Redesigning a minibinder for ribosomal protein bL21

The target was bL21, a protein of the large subunit of the bacterial ribosome.

Target sequence: MEAVVRTGGKQYLIKEGDRILIEKTGSDVGTEIRFDDILMISDNKKILSDPSELKSFKVSAKVLSNDKGKKLKVFKFRRRQNSKTLNGHRQSYQTVEITSISKGKKK

Starting design, a 69-residue minibinder: GDAEFERLARIIEESSPEELYRNRREIIRMANEAVEAEGGSPEAEHRETALLRYMFARIREALERAANQ

Backbone model:
């Protein structure tokens, strides 16, 4: 069973046991979180994409670590070109592990 | 930028639903990269969501038609 979830304005194709890098949530390392914004559920060549059907599913993950910055997209290579302070440029991310994708009651 | 989103839209429109399903992970990755190239703007995020919803709808409808055979 796979799901596509939206978190932090981006979308991730996941299944149980997957580890993904997402934008930092308000939850600490070791906390279980739930993805509320599910765009698709896929099981045995059946796809659910209707919002009413998707509301019956729950996707849970555990926060494994805090991570910093984008890997390759943003460089401060030319710091001399702009002498004013570059603020807020280091974006915070978290690695989470998908713990369950299951059909449950609407939250 | 805009060129990246135009390329993505073309891929989603021109690919068969089977190709879209097969390549969904790569297409989602490309969409996320396009959002990052735009600096993660709300406009870019909205555009990504719309494109991916359209892709999933195409795949879903194709699978439903096959199941009715």
């Amino acid at each position: 069973m796979e799901a596509v979830v939206r978190t932090g304005g981006k979308q991730y194709l996941i299944k149980e046991g997957d580890r993904i890098l997402i934008e930092k949530t308000g939850s600490d390392v070791g906390t279980e979180i739930r993805f509320d914004d599910i765009l698709m559920i896929s099981d045995n060549k059946k796809i659910l994409s209707d919002p009413s059907e998707l509301k019956s599913f729950k996707v849970s993950a555990k926060v494994l670590s805090n991570d910093k910055g984008k890997k390759l997209k943003v460089f401060k290579f030319r710091r001399r070109q702009n002498s004013k302070t570059l603020n807020g440029h280091r974006q915070s991310y978290q690695t989470v592990e998908i713990t369950s994708i299951s059909k449950g009651k609407k939250k | 930028g805009d060129a990246e989103f135009e390329r993505l839209a073309r891929i989603i429109e021109e690919s068969s639903p089977e190709e879209l399903y097969r390549n969904r992970r790569e297409i989602i990755r490309m969409a996320n990269e396009a959002v990052e190239a735009e600096g993660g703007s709300p406009e870019a995020e909205h555009r990504e969501t719309a494109l991916l919803r359209y892709m999933f709808a195409r795949i879903r409808e194709a699978l439903e038609r096959a199941a009715n055979q």

The site lay mostly on the target's strands, with hydrophobic V4, L13, M40 and I47 near polar E2, K10 and Q11. The binder faced it with its second and third helices. All structures and binding effects here were inferred by computation rather than observed. A script applied mutations to the best design so far, which I call the reference. Mutated residues are always the binder's, and the contacts named for them are the target's.

The first variant combined R25M and L63I. R25 had formed a salt bridge with the target's E2, hydrogen-bonded to L13's backbone and rested against L13, while L63 lay on K45 and I47. By the model's reckoning, the variant bound about as well as the reference, which stayed. M25 kept only the packing on L13, I63 kept I47, and the binder's E45 lost the target's G9. R25's polar bonds seemed dispensable.

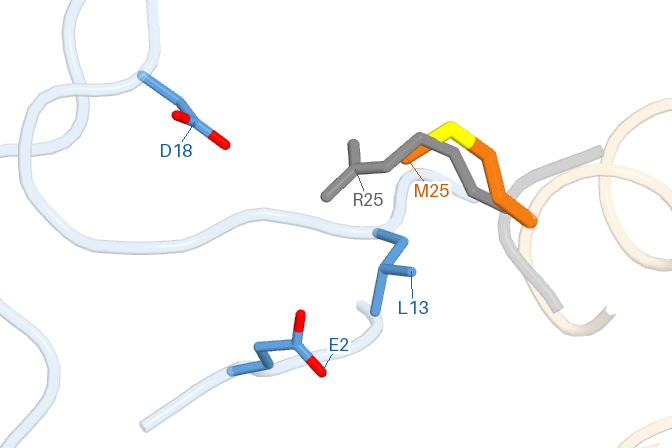
R25M near the target's E2, L13 and D18, with the old side chain gray, the new one orange and target residues blue. Throughout, dashed lines are the polar contacts of just the one model drawn; some don't hold up in repeat predictions, and the text doesn't count them.

Next came E36S, R60M and L63S. E36 had paired with the target's K10 and touched K70, R60 had leaned on I47 and hydrogen-bonded to S49, and L63 had covered K45 and I47. The modelled complex was about equally stable, so nothing was adopted. S36 and S63 only grazed K10 and K45 respectively, while M60 spread over I47, L48 and S49, possibly offsetting the losses.

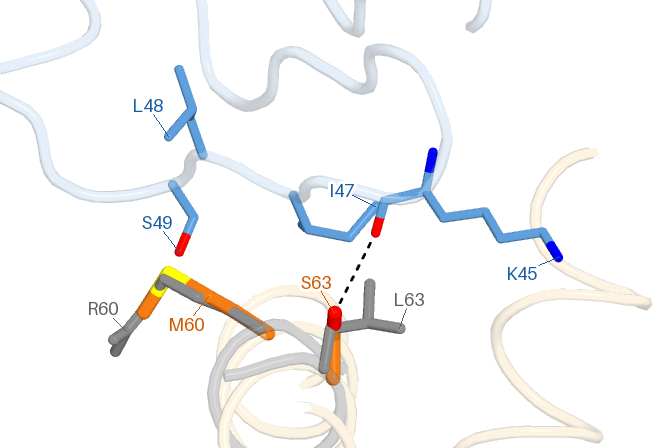
R60M and L63S beside the target's K45, I47, L48 and S49.

F56M replaced a ring that sat on the target's V4 and M40. For predicted binding it was roughly neutral, and the reference stood. The variant could not be placed reliably, so whether methionine filled the same hydrophobic space remained open.

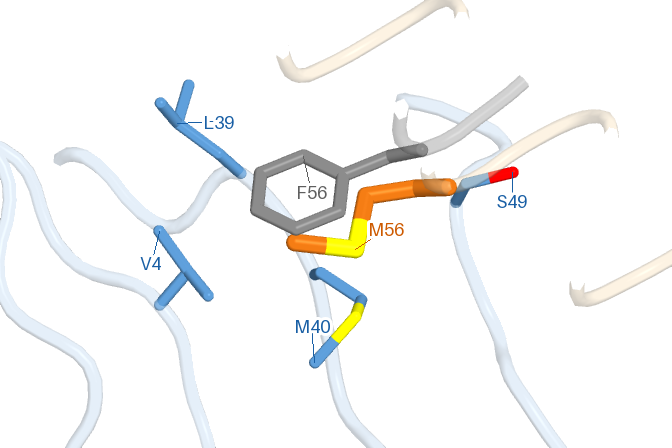
F56M with the target's V4, L39, M40 and S49.

R25F came with E33N, altering the arginine on the target's E2 and L13 and a glutamate that brushed K73. Computed affinity hardly moved, and neither was kept. F25 lay against L13, N33 had no lasting contact, and the binder's R53 gained a hydrogen bond to the backbone of the target's S49. Again, nonpolar contact at position 25 appeared sufficient.

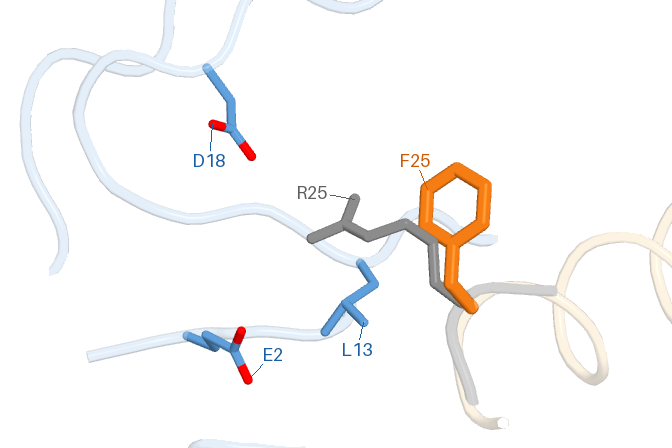
R25F near the target's E2, L13 and D18.

E45M and T49D changed a glutamate resting on the target's G9 and a threonine hydrogen-bonded to Q11. The model judged this variant a stronger binder, and it became the reference. M45 stayed on G9, while D49 kept the Q11 bond and added a salt bridge to R6. That charge pairing was a plausible source of the gain, though neither mutation was tested alone.

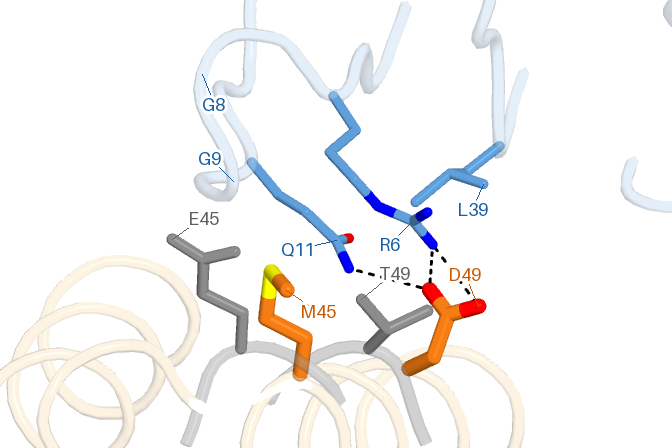
T49D and E45M among the target's R6, G8, G9, Q11 and L39.

L52H and R53I followed. L52 had packed against the target's Q11, and R53 had sat near the like-charged R6. The predicted complex was far less stable, and both were discarded. No dependable pose emerged. Removing a repulsion would ordinarily help, so the more polar histidine may have fitted poorly, but the effects could not be separated.

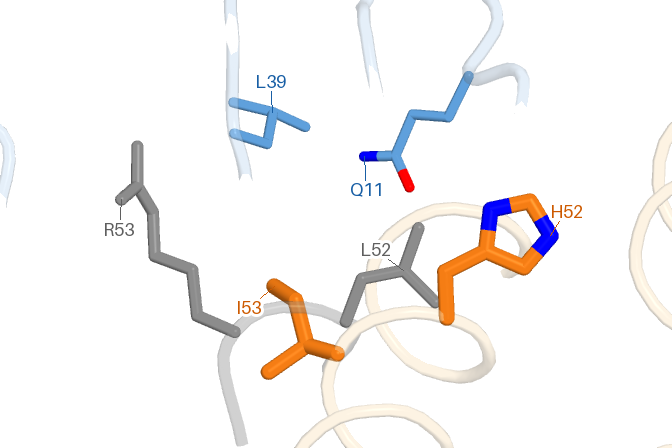
L52H and R53I beside the target's Q11 and L39.

D49M and L63E replaced the aspartate bonded to the target's R6 and Q11 and the leucine on K45 and I47. The pair was detrimental to predicted binding and was dropped. The pose was uncertain, but methionine cannot form a salt bridge, and a carboxylate may have been unwelcome beside I47.

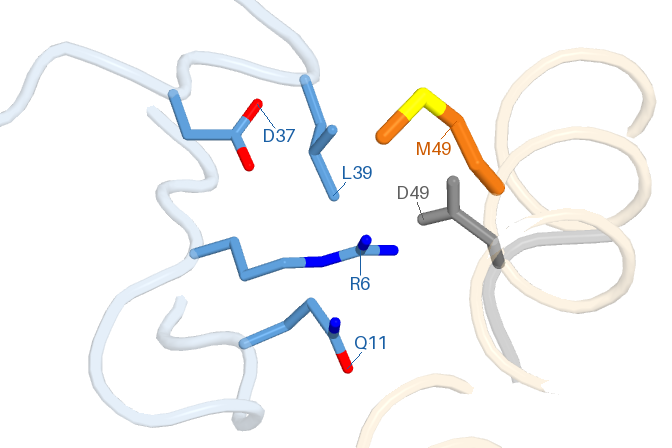
D49M with the target's R6, Q11, D37 and L39.

N32Q was paired with I59N. N32 had touched the target's K10 and hydrogen-bonded to Q11's backbone, while I59 had rested on I47. Computed affinity moved downward, leaving the reference in place. Without a trustworthy pose, I could only infer that the longer amide missed its backbone partner, or that asparagine served I47 poorly.

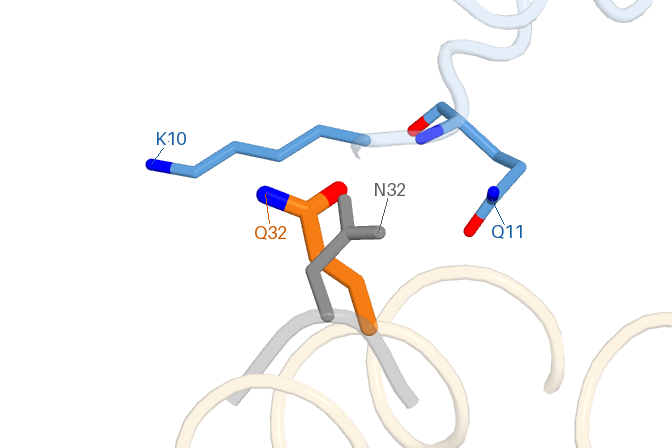
N32Q next to the target's K10 and Q11.

E48Q neutralized a glutamate lying against the target's Q11. By the model's reckoning this was a stronger binder, and it became the reference. Q48 still lay against Q11, so the contacts did not explain the gain. An amide can donate as well as accept hydrogen bonds, which may have suited this polar spot.

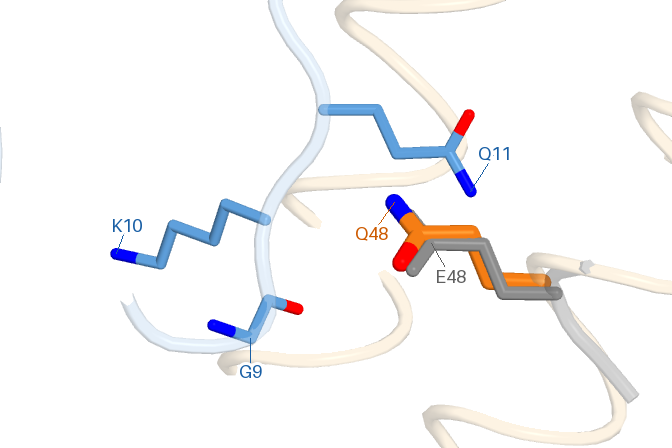
E48Q beside the target's G9, K10 and Q11.

Y21D altered a second-helix tyrosine that leaned on the target's K45 in this reference. The modelled complex was less stable, and the tyrosine stayed. D21 found no steady partner, and the binder's R60 lost its hydrogen bond to the target's S49. Aspartate was probably too short to replace the ring against the lysine.

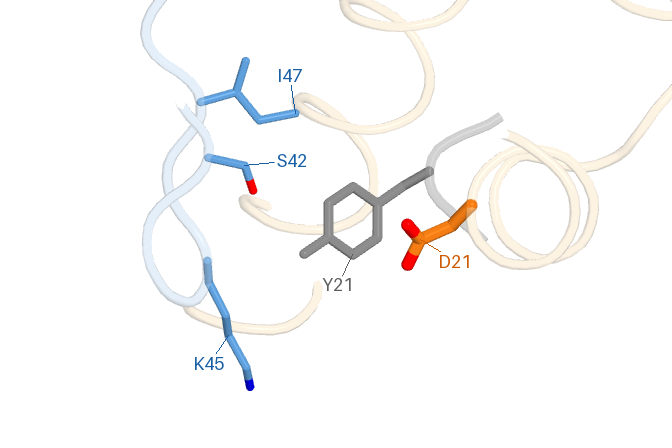
Y21D near the target's S42, K45 and I47.

L63M changed only the leucine on the target's K45 and I47. It was about neutral for predicted binding and was not retained. M63 touched K46 and I47, and the binder's Y21 also reached I47, apparently trading one hydrophobic arrangement for an equivalent one.

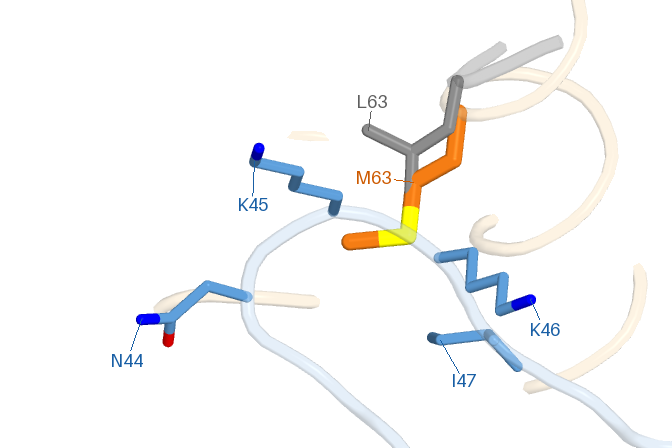
L63M with the target's N44, K45, K46 and I47.

H46R involved a third-helix histidine with no consistent target contact. Expected affinity stayed about level, and the reference was unchanged. The arginine did not engage the target either, which likely explained the indifference.

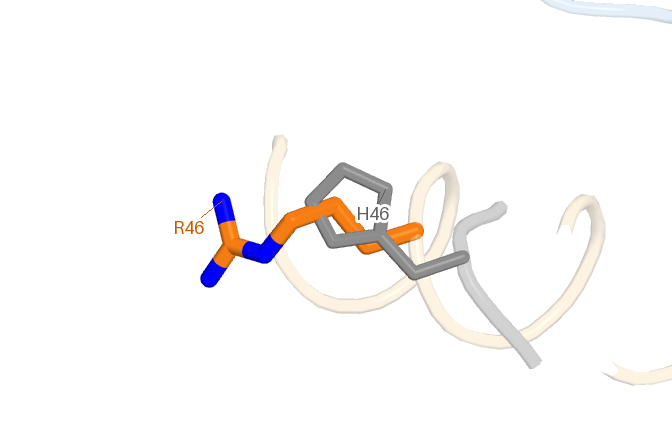
H46R, with no target residue close enough to draw.

A31G and E61D changed residues on the second and third helices, neither in steady contact with the target. The model rated this variant a far stronger binder, making it the reference. The new residues made no lasting contact either, but the binder's I28 reached the target's V4, and M45 packed on R6 and hydrogen-bonded to it through the backbone. The salt bridge from the binder's E36 to K10 disappeared. The helices may have settled differently, though neither mutation could be credited individually.

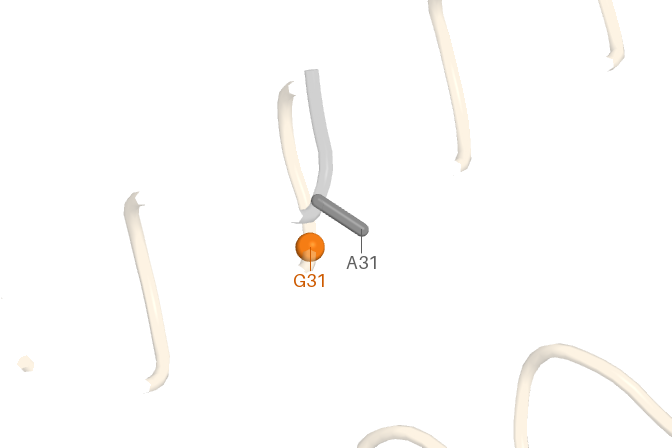
A31G, with no target residue near enough to show.

N32Y and Q48Y replaced the asparagine on the target's K10 and Q11 and the glutamine that by now hydrogen-bonded to R6 and Q11. The computed complex was far less stable, and the variant was set aside. It had no reliable pose. The bulky rings may have crowded this region and disrupted the amides' hydrogen bonds.

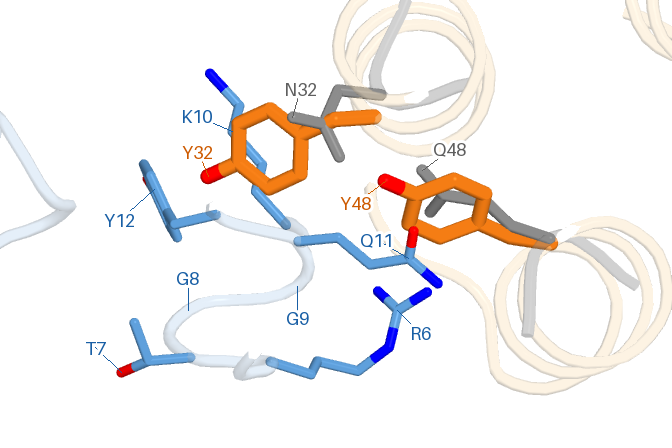
N32Y and Q48Y laid onto the earlier design's pose, with the target's residues R6 through Y12.

N32K and L63V changed that same asparagine and the leucine on the target's K45 and I47. They were strongly detrimental to predicted binding and were not kept. The pose was again unresolved. Lysine could have been repelled by K10, but since every variant replacing N32 had suffered, a lost backbone hydrogen bond was the simpler guess. Each had carried another mutation, however.

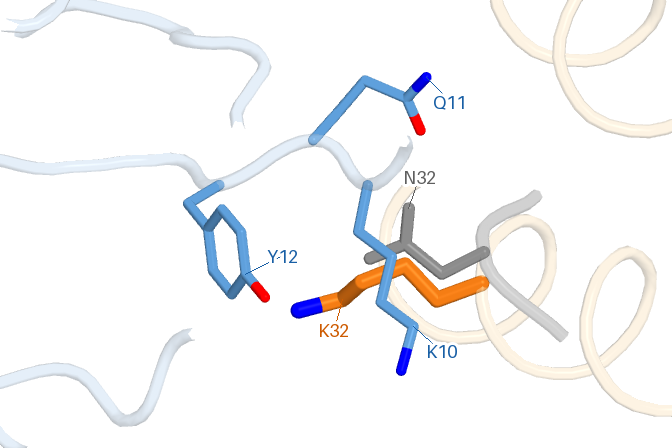
N32K beside the target's K10, Q11 and Y12.

F56M returned alongside L63R. F56 now covered the target's V4, M40 and I47, and L63 still lay on K45 and I47. Modelled affinity barely shifted, so the reference held. M56 kept M40 and I47, but it and the binder's I28 both lost V4. R63 touched I47 and hydrogen-bonded to D43's backbone, perhaps compensating.

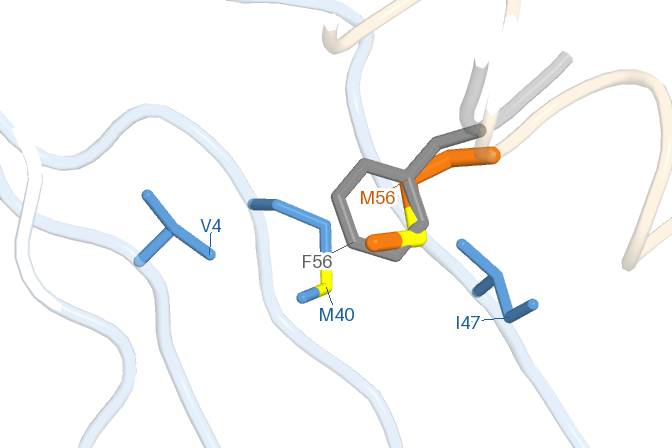
F56M with the target's V4, M40 and I47.

L63M was then tried on this newer reference, again replacing the leucine on the target's K45 and I47. The model found it about as good a binder, and it was not adopted. M63 preserved both contacts, as might be expected of a similar-sized nonpolar side chain.

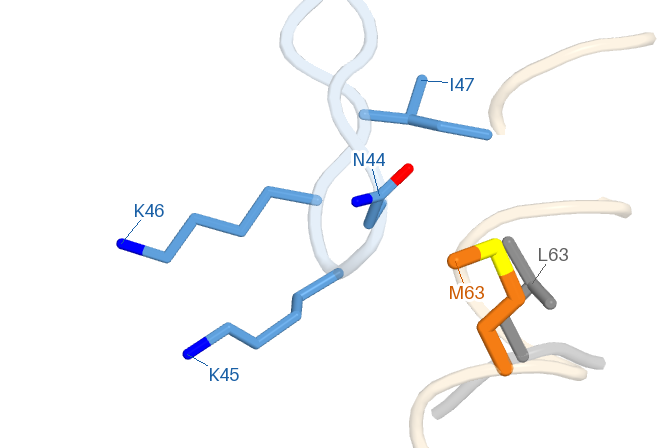
L63M near the target's N44, K45, K46 and I47.

E36Y, F56Y and L63W came together. E36 had only skimmed the target's K10, F56 had covered V4, M40 and I47, and L63 had rested on K45 and I47. The predicted complex was more stable, and all three were carried forward. Y36 had no steady contact, while Y56 and W63 kept their predecessors' partners. Larger aromatics may have covered the hydrophobic patch more fully, but the contacts singled out no cause.

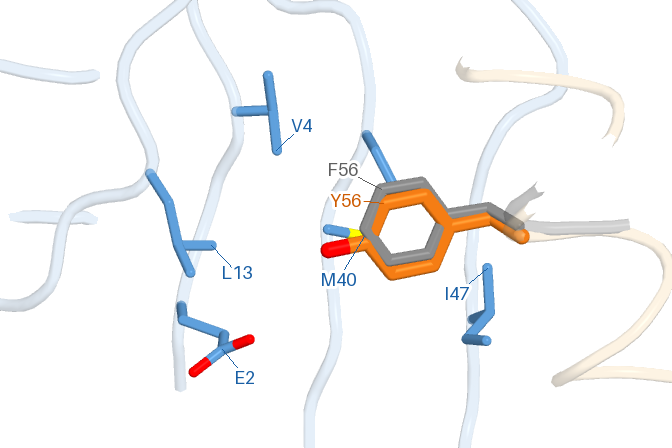
F56Y among the target's E2, V4, L13, M40 and I47.

That variant was the best overall, with a confidently modelled interface and far better predicted binding than the start. It carried A31G, E36Y, E45M, E48Q, T49D, F56Y, E61D and L63W.

Final sequence: GDAEFERLARIIEESSPEELYRNRREIIRMGNEAVYAEGGSPEAMHRQDALLRYMYARIRDAWERAANQ

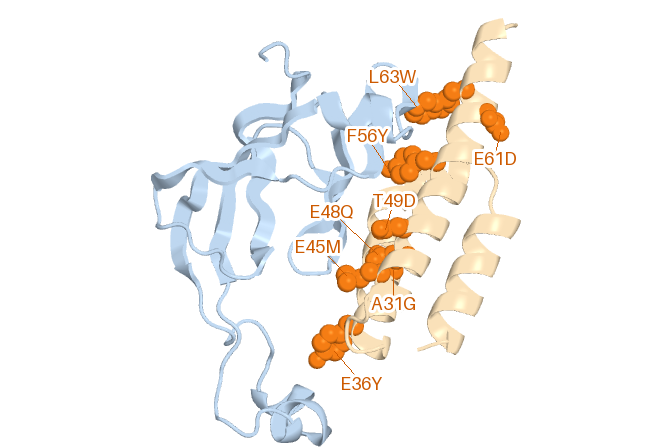
The final complex, with the target pale blue, the binder pale orange and side chains that differ from the start as orange spheres.

For this target, the predictions favored precise polar partners around R6 and Q11: the binder's short amide N32 at Q11's backbone, neutral Q48 bonding to both residues, and acidic D49 pairing with R6, with M45 packed alongside. They also favored hydrophobic cover for the target's V4, L39, M40 and I47, supplied by the binder's L52, Y56, I59 and W63. The binder's R24 kept a salt bridge to the target's E2 but was never varied. Positions 25 and 63 accepted several kinds of side chain, and the noncontacting pair G31 and D61 was worth keeping.

The predictions argued against aspartate at binder position 21. Less certainly, because these mutations came in pairs, they discouraged replacing N32, putting a ring at 48, removing the acid at 49, and placing polar residues at 52 or 59.